Designing a minibinder against a pyridoxamine 5'-phosphate oxidase family protein

A lone phenylalanine stood out at this site, just ahead of a stretch of loop rich in proline and glycine. It belonged to the target, a pyridoxamine 5'-phosphate oxidase family protein from the Terrabacteria group.

Target sequence: MSEEQDDQIRPKPERPHLAEGYGVDRTKVEGMLPWSKVCDLMTTSRNYWIGTTRPDGRPHAMPLWGVWLDEAFYFGTNRNSRKGRNLAANPELVVHLESGDEVVIFEGQAEEVTAKAILSKITQAYATKYAGFDPNPEGGPPEAIYYRLRPKVAYAWLENDFVASATRWHFDSTP

The starting design was a helical minibinder of 80 residues that could not be placed reliably on the target.

Starting sequence: SLDEKYEKYIELVFKNKDQIDVDNLRFAIWALKMLMKNNPDKKKKYKKMYKKLKKILENFRFIDDDDKEYAESLLKKLEQ

Co-folded model of the target and the binder:
């Protein structure tokens, strides 16, 4: 089933809202990256970066492991970690790839995942990807938590083809 | 059994110490706590695991001081 048929809320790609000096024409669609490219990059990447906000407003950045499933990003953490405490107070986050050459950036809110069917799928994907590791194995500490990020805004571009490739998605539930 | 899963996880961390993230390390410490609590008759075995985890923690590259402090506090509770 195609992504467009699954929820009918994935928007068309658009140009990022950049300053005029970058030369990006928001009306031209030639060269924009397809969403499938974003999915491929998210699937094949091993490490990611997460940005969260401390209670005093200072940013926090952290590399982490995670899995891309059904067009959402999942990761496990501990409620008492810095990122866990940040997300409990403010669920806004950024997740992005390591590369500045093939860029993907997601903005959105972290949602706690508790449904057993989803947790089983995450655990299986994680173990396959990370040499049998599961960040929250059965019988783990009560502080263990899984989060899901469904992007509200996504960006992608290729550094060597920035003007032509720069692409933005604003996901539904209203701008 | 759950104890066997804990031991397997800790051994996996030992084998992959250069490729783990901070949450793997934290779970391994917690798993060892549970093993020691559940099996007081195996103290010698778990002391060896403790020493290995302590060495891994000392060499682990923490980005955030809060995460380091929390992991260290968890490990120190096992010295009781």
């Amino acid at each position: 089933m195609s992504e467009e048929q699954d929820d009918q809320i994935r928007p068309k790609p658009e140009r990022p809202h950049l300053a005029e000096g970058y030369g990006v024409d928001r009306t031209k669609v030639e060269g924009m990256l397809p969403w499938s490219k974003v999915c491929d990059l998210m699937t094949t990447s091993r490490n990611y970066w997460i940005g969260t906000t401390r209670p005093d407003g200072r940013p926090h950045a952290m590399p982490l492991w995670g899995v891309w499933l059904d067009e959402a990003f999942y990761f496990g953490t501990n409620r008492n970690s810095r990122k866990g405490r940040n997300l409990a107070a403010n669920p806004e986050l950024v997740v992005h790839l390591e590369s500045g050459d093939e860029v993907v950036i997601f903005e959105g809110q972290a949602e706690e995942v508790t449904a057993k069917a989803i947790l089983s799928k995450i655990t299986q994907a994680y173990a396959t990807k990370y040499a049998g590791f599961d960040p929250n194995p059965e019988g783990g500490p009560p502080e263990a938590i899984y989060y899901r990020l469904r992007p509200k805004v996504a960006y992608a571009w290729l550094e060597n083809d920035f003007v032509a490739s720069a692409t933005r998605w604003h996901f539904d539930s209203t701008p | 059994s759950l104890d066997e899963k804990y031991e397997k996880y800790i051994e996996l961390v030992f084998k992959n110490k250069d490729q783990i993230d901070v949450d793997n390390l934290r779970f391994a410490i917690w798993a060892l706590k549970m093993l020691m609590k559940n099996n007081p008759d195996k103290k010698k075995k778990y002391k060896k695991m403790y020493k290995k985890l302590k060495k891994i923690l000392e060499n682990f590259r923490f980005i955030d001081d809060d995460d380091k402090e929390y992991a260290e506090s968890l490990l120190k509770k096992l010295e009781q």

Every structure and outcome described here was computed rather than measured. Each variant made two substitutions in the best design so far, initially the starting binder.

1. Changing lysine 5 to glutamine and tyrosine 6 to serine, both in helix 1, decreased predicted affinity. The pair removed a positive charge and an aromatic ring. Neither the old binder nor the new one had a dependable pose, so contacts could not explain the decline.

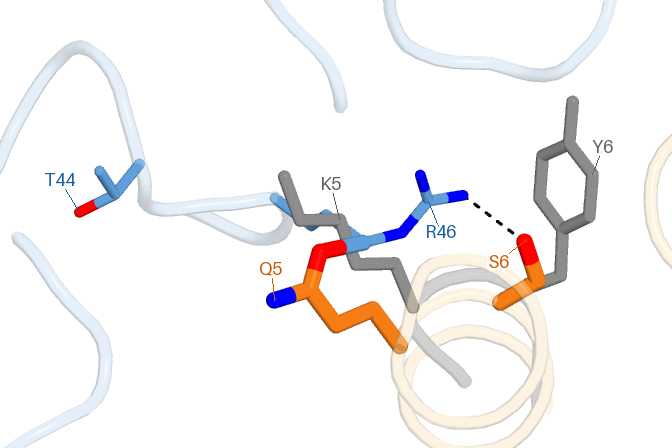
Lysine 5 to glutamine and tyrosine 6 to serine, with the old binder laid onto the new pose, old side chains in gray, new ones in orange and target Thr44 and Arg46 in blue. Throughout, dashed lines are the polar contacts of just the one model drawn; the description keeps to bonds found in a majority of the models.

2. Isoleucine 20 to alanine, in a loop, and tyrosine 70 to serine, in helix 4, left the modelled interaction about the same. Both side chains became smaller, the binder still had no settled position, and neither substitution was kept.

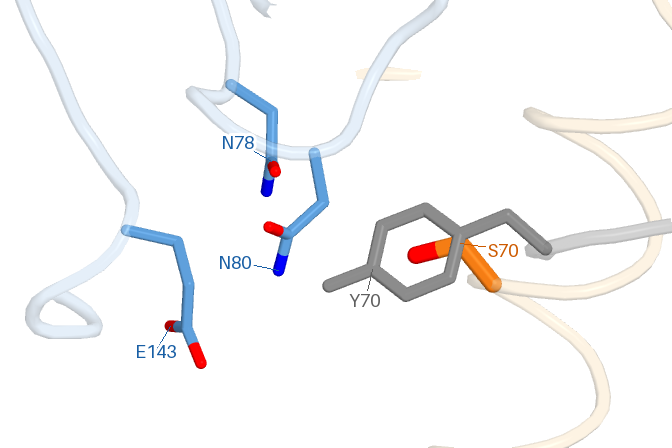
Tyrosine 70 to serine, with target Asn78, Asn80 and Glu143.

3. The pairing of leucine 2 to serine in helix 1 with aspartate 67 to tryptophan in helix 4 was computed to be unfavorable. One position lost a hydrophobic side chain, while the other traded an acid for a bulky ring system. Placement was uncertain before and after, leaving the cause open.

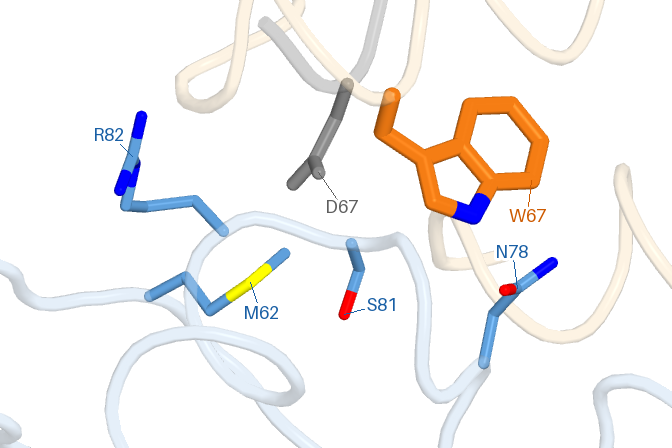
Aspartate 67 to tryptophan, with target Met62, Asn78, Ser81 and Arg82.

4. Asparagine 16 to glycine in helix 1, together with isoleucine 63 to tyrosine in a loop, was predicted to be harmless but brought no gain. A more flexible backbone and an extra aromatic ring did not produce a clear binding mode, and the pair was set aside.

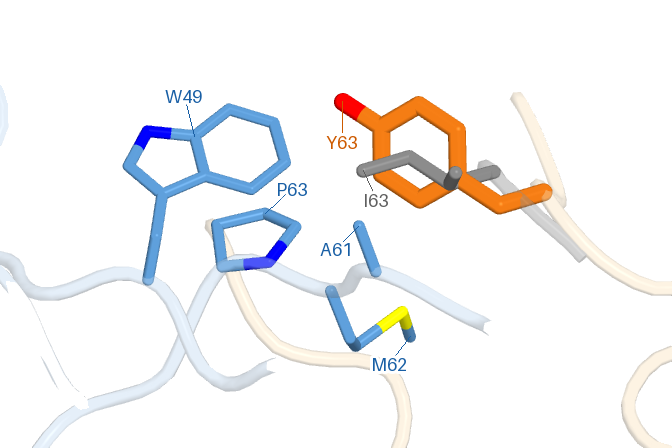
Isoleucine 63 to tyrosine, with target Trp49, Ala61, Met62 and Pro63.

5. With leucine 12 to aspartate in helix 1 and aspartate 64 to glutamate in a loop, the modelled interaction got weaker. Aspartate is charged and generally suits a helix less well than leucine, which may have mattered, but there were no trustworthy contacts to compare.

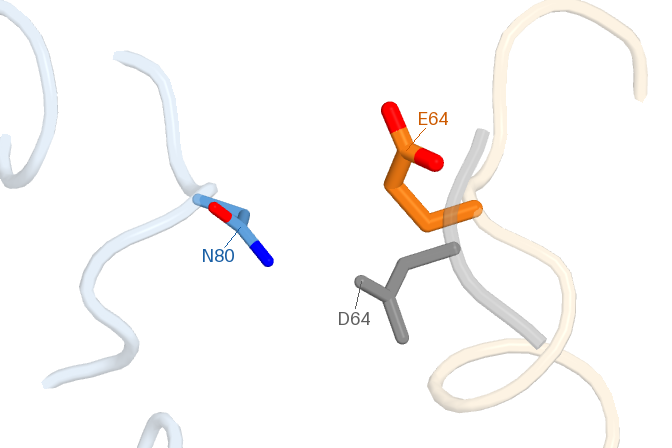
Aspartate 64 to glutamate, with target Asn80 and the old binder laid onto the new pose.

6. Glutamine 19 to arginine in a loop and tryptophan 30 to tyrosine in helix 2 left predicted affinity essentially unchanged. This variant did acquire a defined pose. Binder Tyr30 lay against target Gly140 and Pro141, while binder Arg19 only grazed target Arg46 and Trp65. These contacts brought no overall advantage, so the starting design stayed in place.

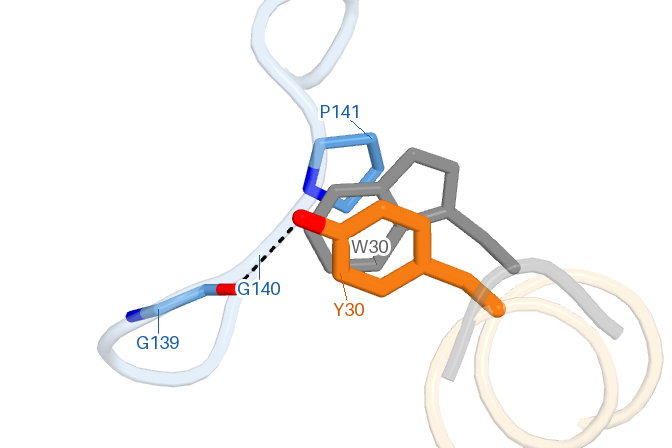
Tryptophan 30 to tyrosine, with target Gly139, Gly140 and Pro141.

7. Two helix 1 substitutions, tyrosine 9 to glutamate and leucine 12 to glutamine, were expected to reduce affinity. Both exchanged largely hydrophobic side chains for polar ones. As in variant 5, losing nonpolar surface on this helix may have been costly, although neither binder was placed well enough to show it.

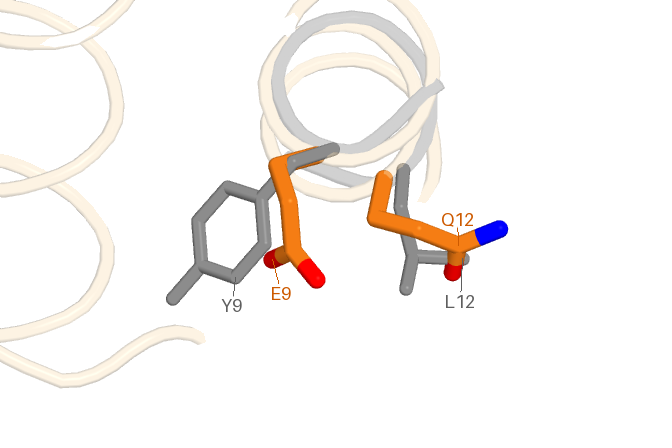
Tyrosine 9 to glutamate and leucine 12 to glutamine, with the old binder laid onto the new pose and no target residue close enough to draw.

8. Changing phenylalanine 27 to tyrosine and tryptophan 30 to tyrosine, both in helix 2, was computed to be roughly neutral. A defined pose appeared again, with binder Tyr27 resting on target Pro137 and both new rings meeting target Gly140 and Pro141. Aromatic rings often sit well on proline and the exposed backbone at glycine, but this pair offered no net benefit and was dropped.

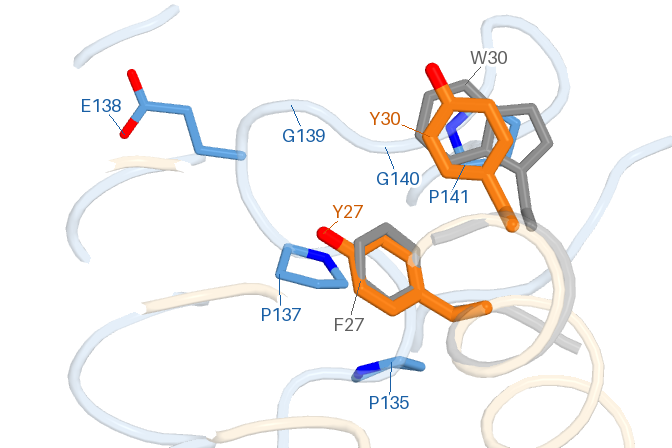
Phenylalanine 27 to tyrosine and tryptophan 30 to tyrosine, with target Pro135 and Pro137 through Pro141.

9. After phenylalanine 27 to isoleucine in helix 2 and phenylalanine 62 to asparagine in a loop, predicted affinity increased. The previously unplaced binder now set Ile27 against target Pro137 and Pro141, while its Asn62 just brushed target Met62. A compact, branched side chain may have fitted the prolines better than phenylalanine or tyrosine, though either substitution could have driven the gain. This became the best design so far.

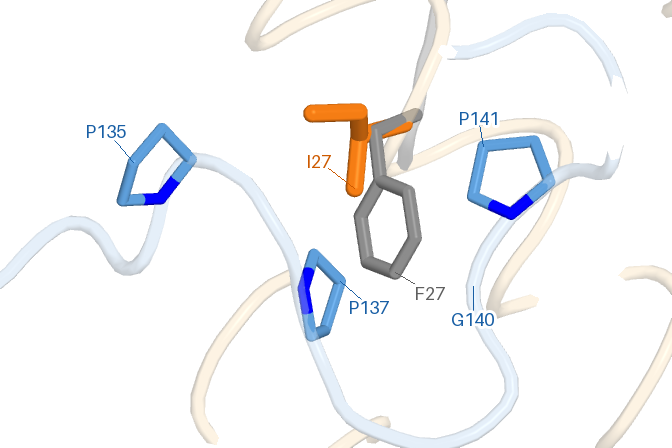
Phenylalanine 27 to isoleucine, with target Pro135, Pro137, Gly140 and Pro141.

10. Aspartate 23 to histidine and tryptophan 30 to leucine, both in helix 2, were predicted to be very harmful. Binder Asp23 had sat against target Thr77, and binder Trp30 had covered target Gly139, Gly140 and Pro141. The variant lost its reliable pose. Leucine may have been a poor replacement for a flat ring on that loop, and histidine removed a negative charge while adding bulk.

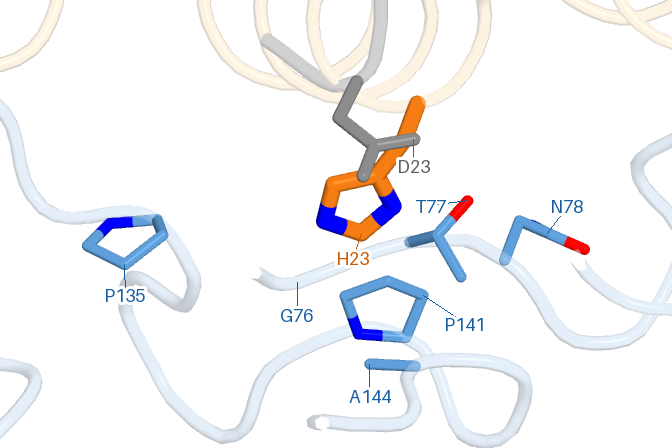
Aspartate 23 to histidine, with target residues including Gly76, Thr77 and Asn78.

11. The loop substitutions glutamine 19 to aspartate and aspartate 64 to asparagine weakened the modelled interaction. Binder Gln19 had made only glancing contact with target Arg46 and Trp65, whereas binder Asp64 had hydrogen bonded to target His60. Afterward the binder had no clear placement. A neutral amide may have been a poorer partner for that histidine, but the new charge at binder position 19 could also have contributed.

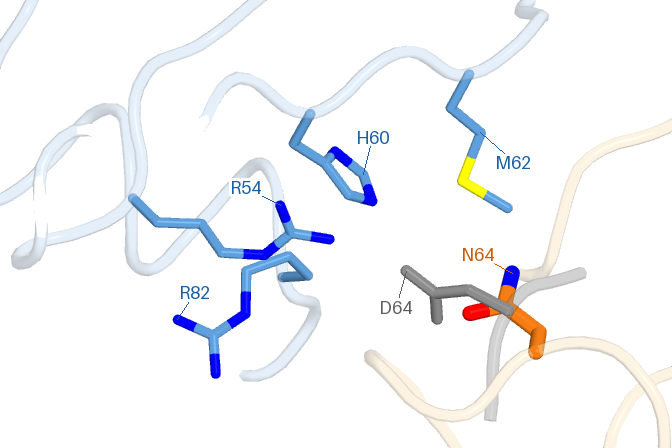
Aspartate 64 to asparagine, with target Arg54, His60, Met62 and Arg82.

12. Asparagine 24 to lysine in helix 2, combined with aspartate 64 to histidine in a loop, was computed to be unfavorable. Binder Asn24 had leaned on target Phe133, but the lysine met target Trp65 instead. Binder His64 lost the hydrogen bond to target His60 and found no steady partner. The whole pose shifted: binder Leu12 moved from target Gly132 and Phe133 to Trp65, and binder Leu2 left target Glu138. Binder Asp21 gained contact with target Met62 and a salt bridge to target Lys83, apparently too little to compensate.

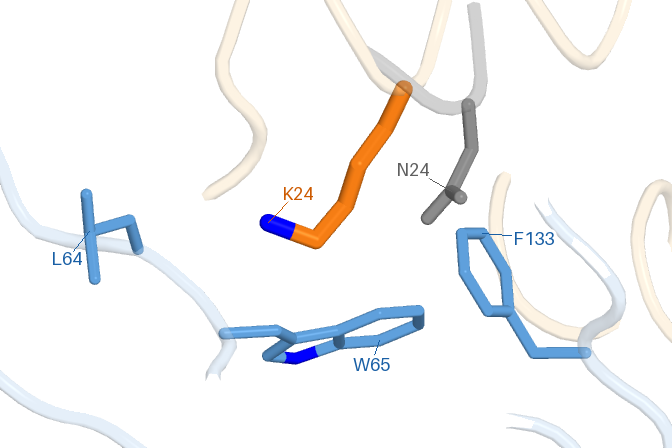
Asparagine 24 to lysine, with target Leu64, Trp65 and Phe133.

13. With isoleucine 20 to lysine in a loop and asparagine 24 to tyrosine in helix 2, predicted affinity decreased. Both original side chains had nestled against target Phe133, and the variant could no longer be positioned with confidence. A charge beside that nonpolar ring, crowding by the tyrosine, or both may have spoiled the fit.

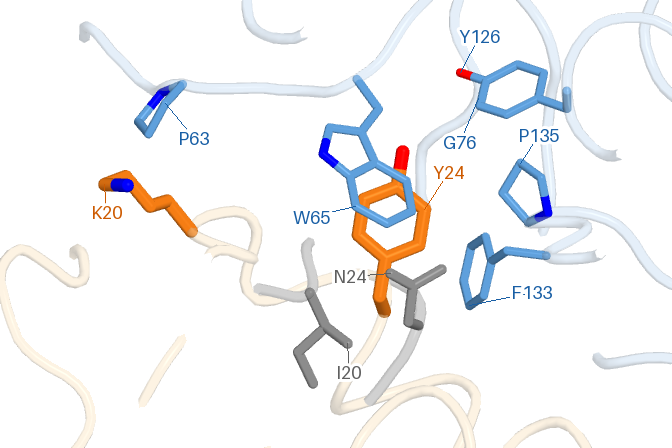
Isoleucine 20 to lysine and asparagine 24 to tyrosine, with target residues including Trp65, Tyr126 and Phe133.

14. Isoleucine 10 to valine in helix 1 and arginine 26 to phenylalanine in helix 2 were expected to enhance affinity greatly. Binder position 10 had no persistent target contact in either form. Binder Arg26 had lain against target Asn78, and the phenylalanine kept that contact while also reaching target Ser81. A rigid, neutral ring may have covered this patch better and avoided repulsion from target Arg82 and Lys83, though an indirect effect of the valine could not be excluded. Both substitutions were carried forward.

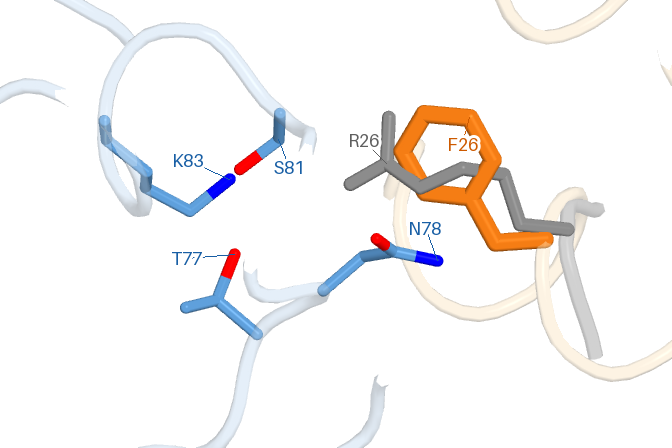
Arginine 26 to phenylalanine, with target Thr77, Asn78, Ser81 and Lys83.

15. Following asparagine 24 to alanine in helix 2 and isoleucine 63 to glutamine in a loop, the modelled interaction got much weaker. Binder Asn24 had contacted both Trp65 and Phe133 of the target, while binder Ile63 had only skimmed target Met62. The variant had no dependable pose. Alanine was plausibly too short to span the two rings, although it was not tested alone.

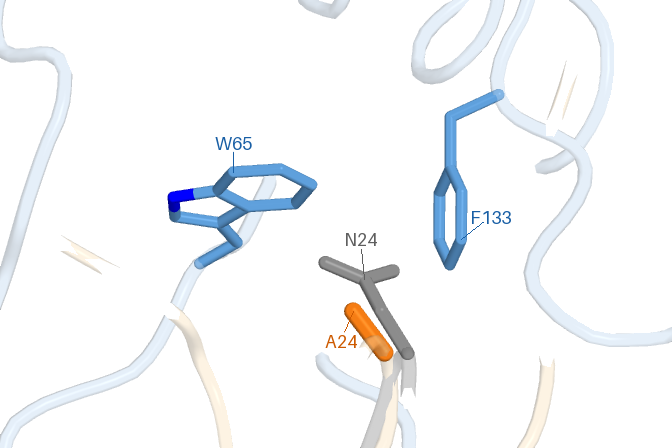
Asparagine 24 to alanine, with target Trp65 and Phe133.

The best design overall was variant 14, which carried isoleucine 10 to valine, arginine 26 to phenylalanine, phenylalanine 27 to isoleucine and phenylalanine 62 to asparagine. Its interface was modelled with confidence, and its predicted interaction was far stronger than that of the starting design.

Final sequence: SLDEKYEKYVELVFKNKDQIDVDNLFIAIWALKMLMKNNPDKKKKYKKMYKKLKKILENFRNIDDDDKEYAESLLKKLEQ

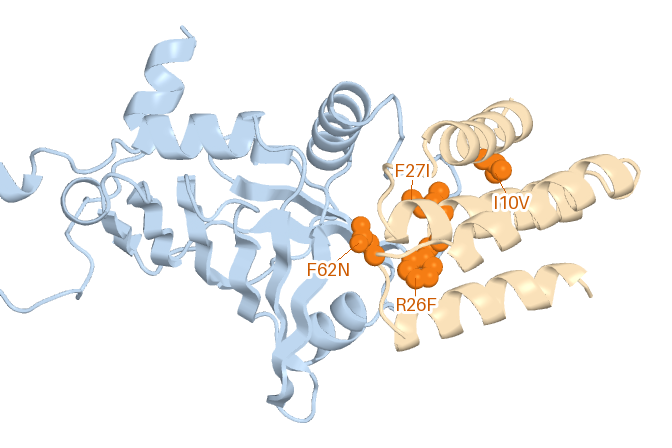
The whole final complex, with the target in pale blue, the binder in pale orange and side chains that differ from the start as orange spheres.

The predictions favored a binder that surrounded target Phe133 with uncharged side chains, here Tyr9, Leu12, Val13, Asn16, Ile20 and Asn24. Along the target's proline and glycine loop, they favored a compact hydrophobe, binder Ile27, on target Pro135 and Pro137, and a broad ring, binder Trp30, over target Pro137 and Gly139 through Pro141. Another ring, binder Phe26, covered target Asn78 and Ser81.

Polar contacts completed the favored interface. Binder Asp23 and Asp66 formed salt bridges with target Lys83 and Arg82, respectively, and binder Lys5 formed one with target Glu138. Binder Asp64 hydrogen bonded to target His60, while binder Asp21 and Asp67 bonded to the target backbone at Trp65 and Arg82.

Because substitutions came in pairs, the lessons for single positions remained inferences. The predictions argued against charged or strongly polar replacements at binder positions 9, 12 and 20, and against giving up Asp23 and the ring at position 30 together. They also favored keeping a modestly sized amide at binder position 24 and a short acid at 64, since every variant that replaced either was computed to be unfavorable.